The binder, an antibody Fv, covers a surface made of an arginine-bearing helix, the neighboring strands and a patch of tyrosine and leucine side chains. That surface belongs to a bacterial HicA family toxin from a type II toxin-antitoxin system. Structures and binding effects here are all model predictions, and experiments might show something different.

Target sequence: MKLPRDLSGTEVARRLARHYGYRVTRTRGSHMTVTLTARGEDHQVTVPRHRDVRIGTLNAIIADVAAFLGLPKQAVCDTLFG

Starting design: VH: EVQLVESGGGLVQPGGSLRLSCAASGFTFSNYIMSWVRQAPGKGLEWVSVIFFRGDTDYADSVKGRFTISRHNSKNTLYLQMNSLRAEDTAVYYCARGPGYFDVWGQGTTVTVSS VL: DIVMTQSPSFLSASVGDRVTITCRASQGIGENLAWYQQKPGKAPKLLIYAADELESGVPSRFSGSGSGTEFTLTISSLQPEDFATYYCQQAFDQRSLTFGQGTKLEIK

Computed backbone of the complex, before any changes:
């Protein structure tokens, strides 16, 4: 799975909003919380606001989102970045 | 080319039922959240329902219990089963891609509920 | 429900004019707002998402701004193809998405 190296956390949050409906519900210091309500529950994901989100952090965010949505990680990656 | 094409609209009496279909092409349908949005004659847009990848759904209160959204991923088709139709359900029904930012729309199919 | 109120409901303008349409939410929605353009007999077209992000393929004369409860759509130099109805829409409450009532933009 190839991940982009030059994305800010703000751009990651905007793509999650754009494609899946995650919305920023909390901003604290260097982190945002984005939330999607589905299946009768809130799924919250912490996204760093850093200019260049580290590849390991981006991969963890994608895995978390994919698990909640019931999608393969590659499908989420393709949708967000493809 | 990304495309959505609705069908199944028509004239029905109050209390009747109708099933709308939306054929998707040009993208991996199973990877996208899909919605129905409607527009009554001369009125604004109203979100109707959403379906996620594995069949999780939500509905506007105005249609909950009467409408059922479903999808058949291998056929690239979205459905809206409309039961117990009322005059206020008269609208153009659009198939739309997305949970809240609707970046692809069909041209719509017209449903008229009238005695 | 989050009520979205657009202003004005009708706007008359000339080609080349700068046009501003406003949208107010009945509660804070952060930046979770879209703008759509709709021409008669056609489906809506997404112009702006996340309050200020231009959708791919949309001319740069369109721009969006705002957060919280107040938002604007601006057309910097109106073109003949821009005469349409414009809708704002909140994407914050996913269980009850709502649109503004629309702003019809007419040629003067």
């Amino acid at each position: 799975m190839k991940l982009p190296r030059d994305l800010s956390g703000t751009e990651v949050a905007r793509r999650l909003a754009r494609h899946y409906g995650y919305r920023v519900t909390r901003t604290r210091g260097s982190h945002m919380t984005v939330t999607l309500t589905a299946r009768g529950e809130d799924h919250q994901v912490t996204v760093p606001r850093h200019r260049d989100v580290r590849i390991g952090t981006l991969n963890a965010i994608i895995a978390d989102v994919a698990a909640f949505l019931g999608l393969p990680k590659q499908a989420v990656c393709d949708t967000l970045f493809g | 080319e990304v495309q959505l094409v609705e069908s199944g609209g028509g004239l029905v009496q109050p209390g009747g039922s109708l099933r709308l279909s939306c054929a998707a092409s040009g993208f991996t349908f199973s990877n996208y959240i899909m919605s129905w949005v409607r527009q009554a004659p001369g009125k604004g847009l109203e979100w109707v329902s959403v379906i996620f990848f594995r069949g999780d759904t939500d509905y506007a209160d105005s249609v909950k219990g009467r409408f059922t959204i479903s999808r058949h991923n291998s056929k690239n088709t979205l459905y809206l089963q409309m039961n117990s139709l009322r005059a206020e359900d008269t609208a153009v029904y659009y198939c739309a891609r997305g949970p809240g930012y609707f970046d692809v729309w069909g041209q719509g199919t017209t449903v008229t509920v009238s005695s | 429900d989050i009520v979205m109120t657009q202003s004005p409901s009708f706007l008359s303008a000339s080609v080349g004019d700068r046009v501003t349409i406003t949208c107010r939410a009945s509660q804070g929605i952060g930046e979770n707002l879209a703008w759509y353009q709709q021409k008669p007999g056609k489906a809506p077209k997404l112009l702006i998402y996340a309050a200020d992000e231009l959708e791919s393929g949309v001319p740069s004369r369109f721009s969006g701004s705002g957060s919280g409860t107040e938002f604007t759509l601006t057309i910097s130099s109106l073109q003949p193809e821009d005469f349409a109805t414009y809708y704002c829409q909140q994407a914050f409450d996913q269980r009850s998405l709502t649109f503004g009532q629309g702003t019809k933009l007419e040629i003067k």

Numbering is sequential along each chain, not by an antibody scheme. In the starting design, the first baseline, acidic binder residues pair with target R14, R18 and R39, while heavy-chain I33, F52 and F53 cover the patch of target Y20, L36, L69 and L71.

The first mutant, heavy-chain D56S with Y101S, ranks far lower than the baseline. Heavy-chain D56 normally forms a salt bridge with target R39, and Y101 lies against target A17 and R18. Serine offers neither the charge nor the ring, but the mutant cannot be placed reliably on the target, so its contacts are unknown.

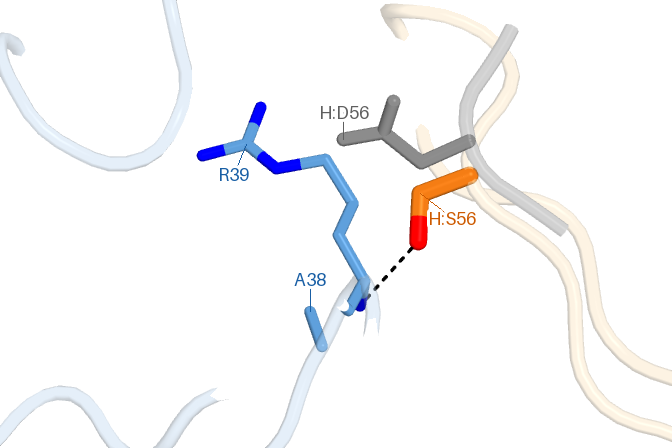
Heavy-chain D56S beside target A38 and R39, with the old side chain gray, the new one orange and target residues blue. These views use one predicted model apiece and draw its polar contacts as dashes; a bond that most other predictions lack is treated as absent in the text.

Heavy-chain N31Y and R54A with light-chain G30F are predicted to boost binding greatly. Where glycine makes no lasting contact, light-chain F30 lies along the target strand from V24 to T27, and nearby light-chain N32 gains a hydrogen bond to the backbone of target V24. Heavy-chain Y31 firms up a faint contact with target A75, while A54 gives up only glancing ones. Covering the strand plausibly drives the gain, though no edit is isolated. This mutant becomes the baseline.

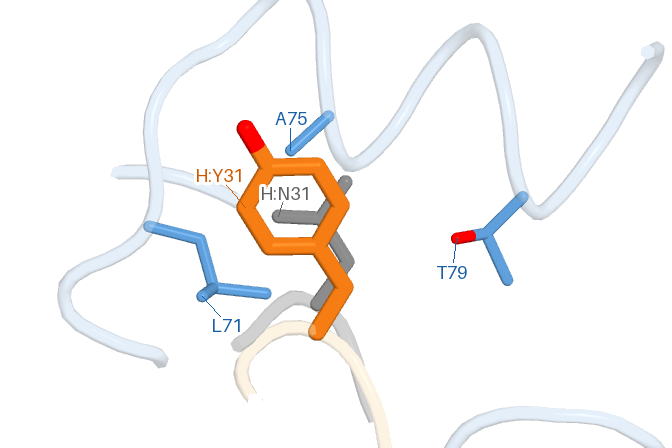
Heavy-chain N31Y with target L71, A75 and T79.

Light-chain F30Y, F92T and Q94D are computed to be strongly unfavorable. Y30 adds a hydrogen bond to the target T25 backbone but leaves target T27. T92 keeps its backbone bond to target R23 without the ring's packing, and the shorter D94 loses hydrogen bonds to target R23 and T37. Weaker coverage of the strands is a likely cause.

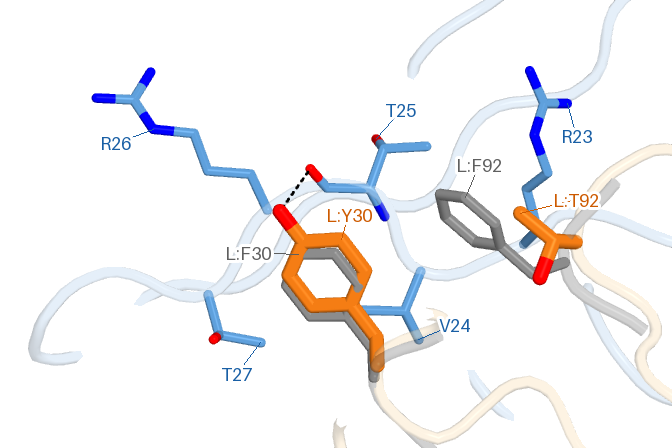
Light-chain F30Y and F92T along target R23 to T27.

With heavy-chain Y31D and I33F, the design ranks lower. Aspartate only grazes target A75, where tyrosine sits firmly. F33 keeps target Y20 and reaches L69, but heavy-chain F52 comes away from target L36, so the added bulk may disturb its neighbors.

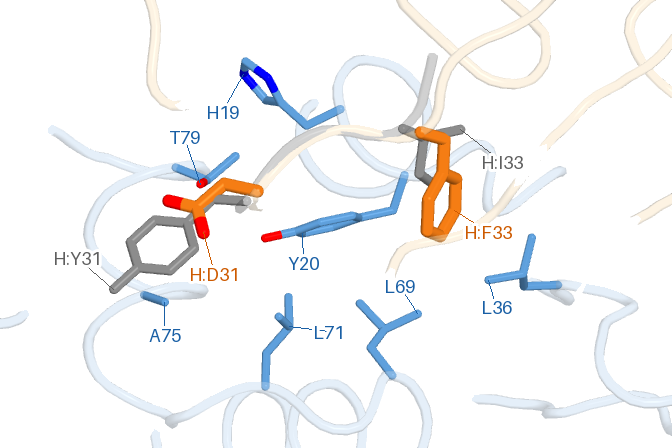
Heavy-chain Y31D and I33F near target Y20, L36, L69 and A75.

Heavy-chain S30G plus F53Y is inferior by the score. Position 30 skims target L71 either way. Y53 keeps target L71 but loses Y20 and L69, perhaps because its hydroxyl fits poorly in this largely nonpolar patch.

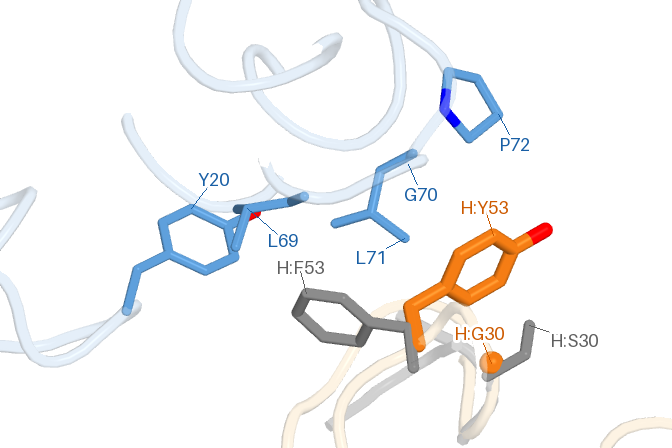
Heavy-chain F53Y and S30G near target Y20, L69 and L71.

The mutant carrying heavy-chain F52Y and light-chain F30L and E31F is expected to be a much weaker binder. Light-chain F31 cannot keep the salt bridge to target R14, and L30 falls short of target R26 and T27. Heavy-chain Y52 also loosens from target L36. Charge pairing and packing are lost together, and either could matter.

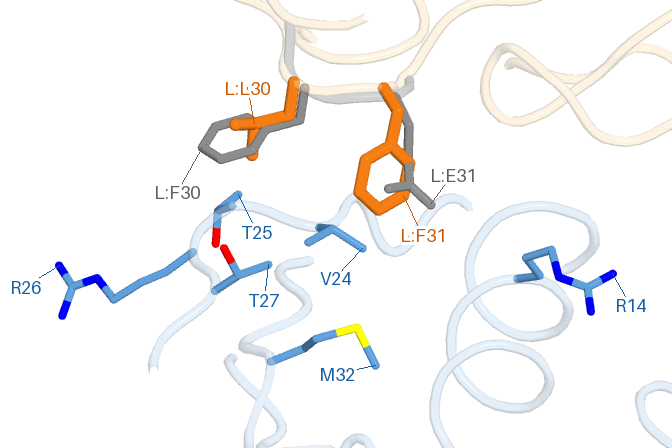
Light-chain F30L and E31F with target R14 and V24 to T27.

Light-chain N32M with A91Y ranks far lower. In the baseline, N32 hydrogen-bonds to the target V24 backbone and A91 brushes target R23. Methionine lacks the amide and tyrosine may be too large, but the mutant yields no dependable bound structure to check either idea.

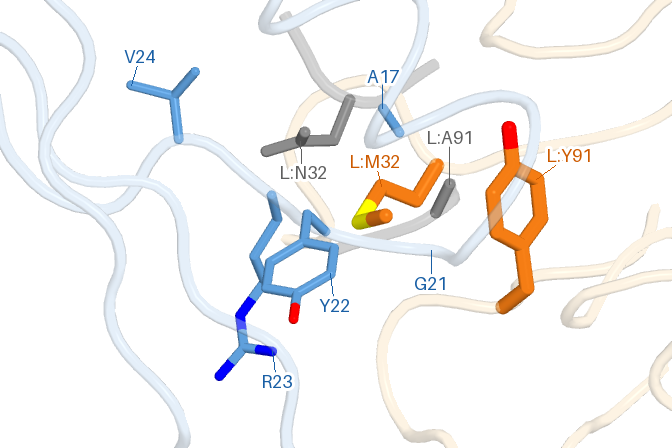
Light-chain N32M and A91Y near target G21, R23 and V24.

Light-chain F30Y and E31I are predicted to diminish binding. Tyrosine again trades contact with target T27 for a bond to the T25 backbone. Isoleucine stays against target V24 but cannot pair with R14, suggesting that nonpolar contact does not replace the glutamate's charge.

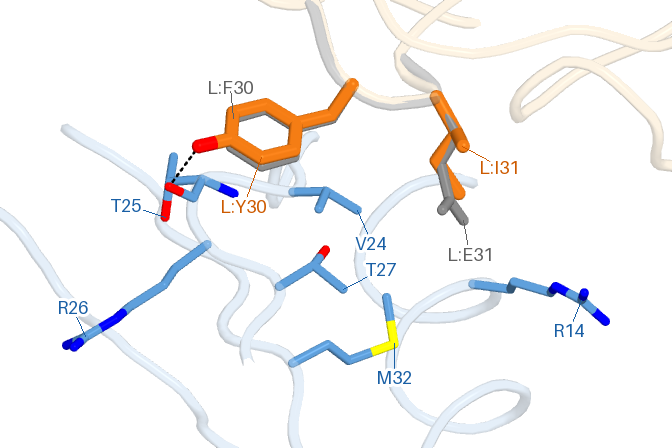
Light-chain F30Y and E31I with target R14 and V24 to T27.

The light-chain pair F92I and Q94E is far inferior by the score. I92 retains target R23 but loses T25. E94 gains a salt bridge to target R23, yet gives up glutamine's packing and its bond to the target T37 backbone. An acid beside an arginine is evidently not enough, possibly because this site needs the amide's hydrogen-bond donor.

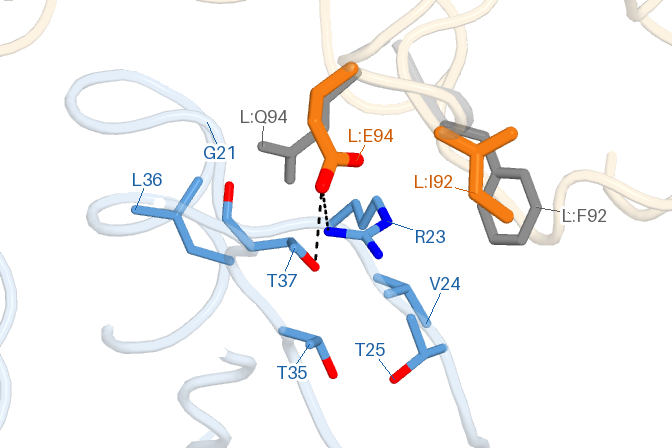
Light-chain Q94E and F92I near target R23, T25 and T37.

Heavy-chain Y31M and Y101F with light-chain F30L are computed to be unfavorable. Heavy-chain M31 moves from target A75 to H19 and T79, and F101 leaves target A17 and R18. Light-chain L30 misses target T27. The whole binder shifts, which makes the cost hard to assign.

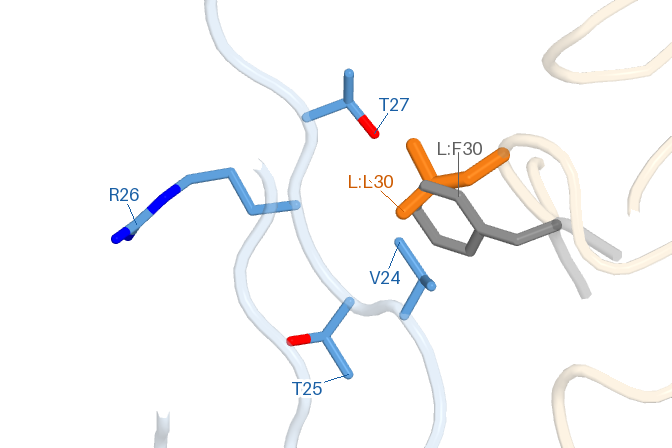
Light-chain F30L along target V24 to T27.

Heavy-chain D56Y and P99H with light-chain Q94N rank about level with the baseline. Heavy-chain Y56 rests against target A38 and R39 without aspartate's hydrogen bond, and H99 swaps packing for a backbone bond to target G21. Light-chain N94 keeps the amide's bonds to target R23 and T37 but loses its packing. Gains and losses may cancel, and the edits are not kept.

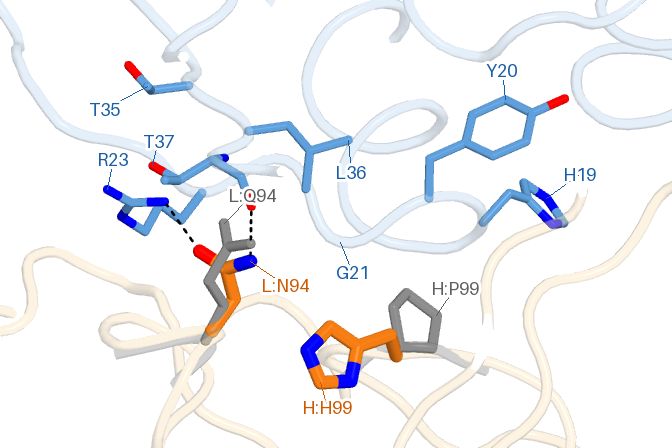
Light-chain Q94N and heavy-chain P99H near target Y20, G21, R23 and T37.

Heavy-chain Y31W with I33F leaves predicted binding essentially unchanged. W31 holds target A75 and adds D78, while F33 spreads to target L36 and L69. Meanwhile, heavy-chain F53 loses target Y20, so the larger rings seem mainly to redistribute contact. The baseline stays, although comparison with the earlier I33F mutant favors tryptophan over aspartate at heavy-chain 31.

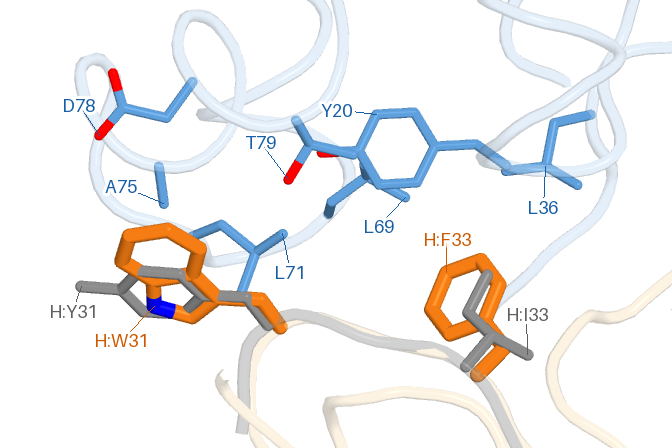
Heavy-chain Y31W and I33F with target Y20, L36, L69, A75 and D78.

Combining heavy-chain Y32T with light-chain E31V and D52Y is predicted to diminish binding sharply. Both light-chain edits remove salt bridges to target R14, and heavy-chain T32 loses tyrosine's contact with target T79. Stripping acidic partners from that arginine is a plausible main cost.

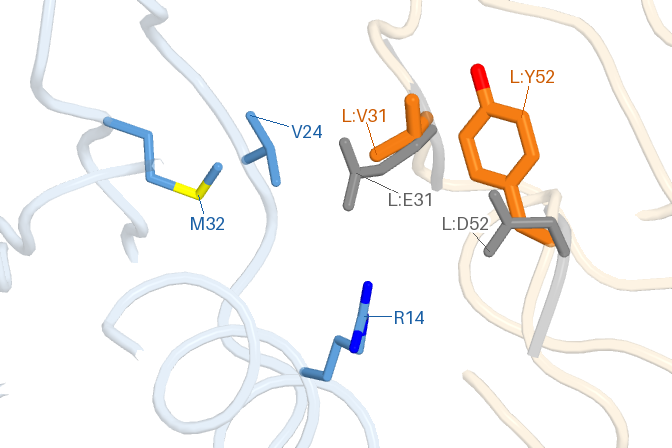
Light-chain E31V and D52Y near target R14, V24 and M32.

Heavy-chain F53P with light-chain R95S ranks higher and becomes the baseline. Proline keeps only target L71, as tyrosine does at this position, but here heavy-chain F52 takes over target L69. Proline may also stiffen the loop usefully. Light-chain S95 sheds faint contacts and removes a positive charge near an arginine-rich target, so either edit could be responsible.

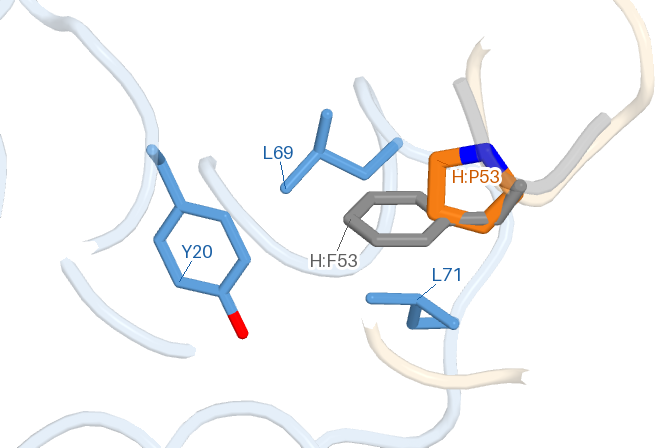
Heavy-chain F53P with target Y20, L69 and L71.

Heavy-chain F52Y and D103G with light-chain Y49R are computed to be highly unfavorable. Target R18 loses its salt bridge to heavy-chain D103 and now faces light-chain R49, which probably repels it. Heavy-chain Y52 gains a bond to the target T37 backbone but gives up target L69.

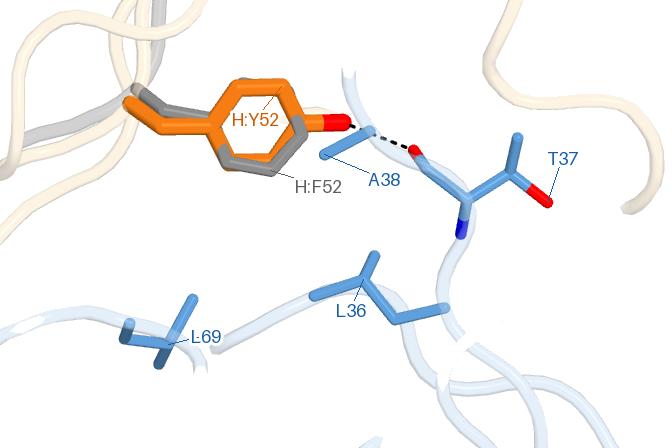
Heavy-chain F52Y with target L36, T37, A38 and L69.

Light-chain F30I plus Q94N is expected to be a weaker binder. Isoleucine does not reach target R26, and light-chain E31 and N32 lose their packing against target V24. N94 still bonds to target R23 and the T37 backbone, but no longer to G21. Since Q94N also appears in a neutral mutant, suspicion leans toward the lost ring.

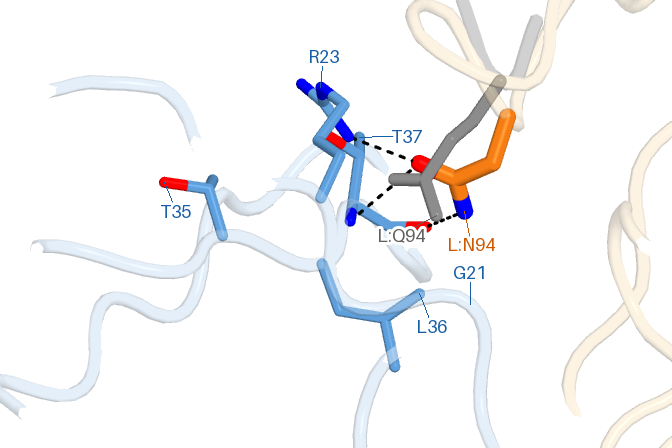
Light-chain Q94N near target G21, R23, L36 and T37.

The mutant with heavy-chain F52W and P53A and light-chain F30L ranks far lower. Heavy-chain W52 moves off target L36 and L69 toward R39, though A53 keeps target L71. The binder shifts, and light-chain L30 merely grazes target T25. Both the nonpolar patch and the strand appear less well covered.

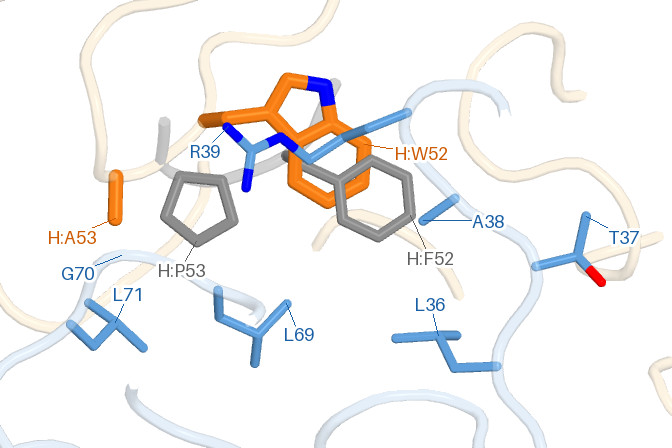
Heavy-chain F52W and P53A near target L36, A38, R39, L69 and L71.

Heavy-chain Y32H with P99L is superior by the score and is carried forward. H32 has looser contact with target T79 than tyrosine does, and L99 only skims target Y20 and G21, where proline sits closely. Light-chain F30 regains target T27, but the contacts do not clearly explain the gain.

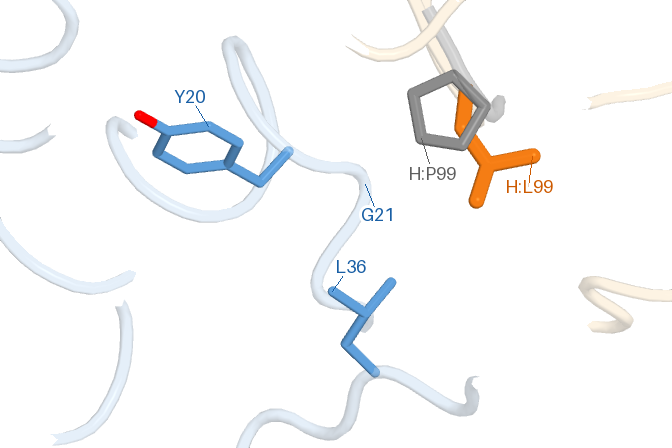
Heavy-chain P99L with target Y20, G21 and L36.

This last baseline is the best design overall, ranking far higher than the start with a confidently predicted interface. It carries heavy-chain N31Y, Y32H, F53P, R54A and P99L, and light-chain G30F and R95S.

Final design: VH: EVQLVESGGGLVQPGGSLRLSCAASGFTFSYHIMSWVRQAPGKGLEWVSVIFPAGDTDYADSVKGRFTISRHNSKNTLYLQMNSLRAEDTAVYYCARGLGYFDVWGQGTTVTVSS VL: DIVMTQSPSFLSASVGDRVTITCRASQGIFENLAWYQQKPGKAPKLLIYAADELESGVPSRFSGSGSGTEFTLTISSLQPEDFATYYCQQAFDQSSLTFGQGTKLEIK

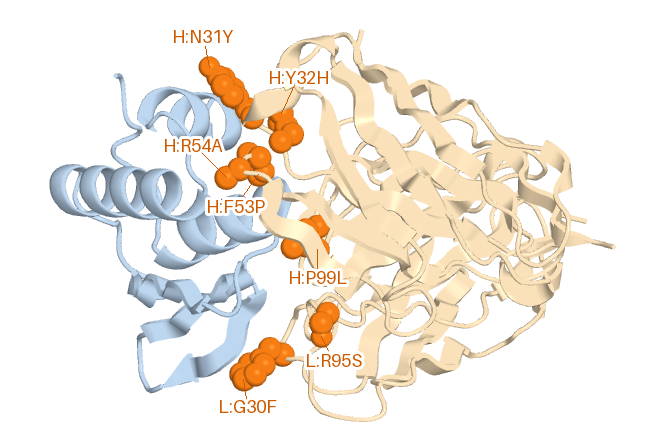
The whole final complex, with the target pale blue, the binder pale orange and side chains that differ from the start as orange spheres.

Because every mutant combines edits, preferences at single positions remain inferences. On the helix, the predictions favor acids around the arginines: light-chain E31, D52 and E53 for target R14, and heavy-chain D103 with light-chain E55 for target R18. Along the strands, they favor phenylalanines at light-chain 30 and 92, and amides at light-chain 32 and 94 that bond to the target backbone. On the nonpolar patch, they favor heavy-chain I33 and F52 beside a compact P53, flanked by an aromatic ring at heavy-chain 31 against target A75 and by heavy-chain Y101 against target A17.

The predictions disfavor removing the acids around target R14 and R18, placing a positive charge beside R18, or turning light-chain 94 into an acid. They also disfavor aliphatic residues or tyrosine at light-chain 30, and a larger or more polar ring at heavy-chain 52. Across these mutants, a new hydrogen bond or salt bridge does not improve the ranking when it comes at the cost of a well-seated aromatic ring.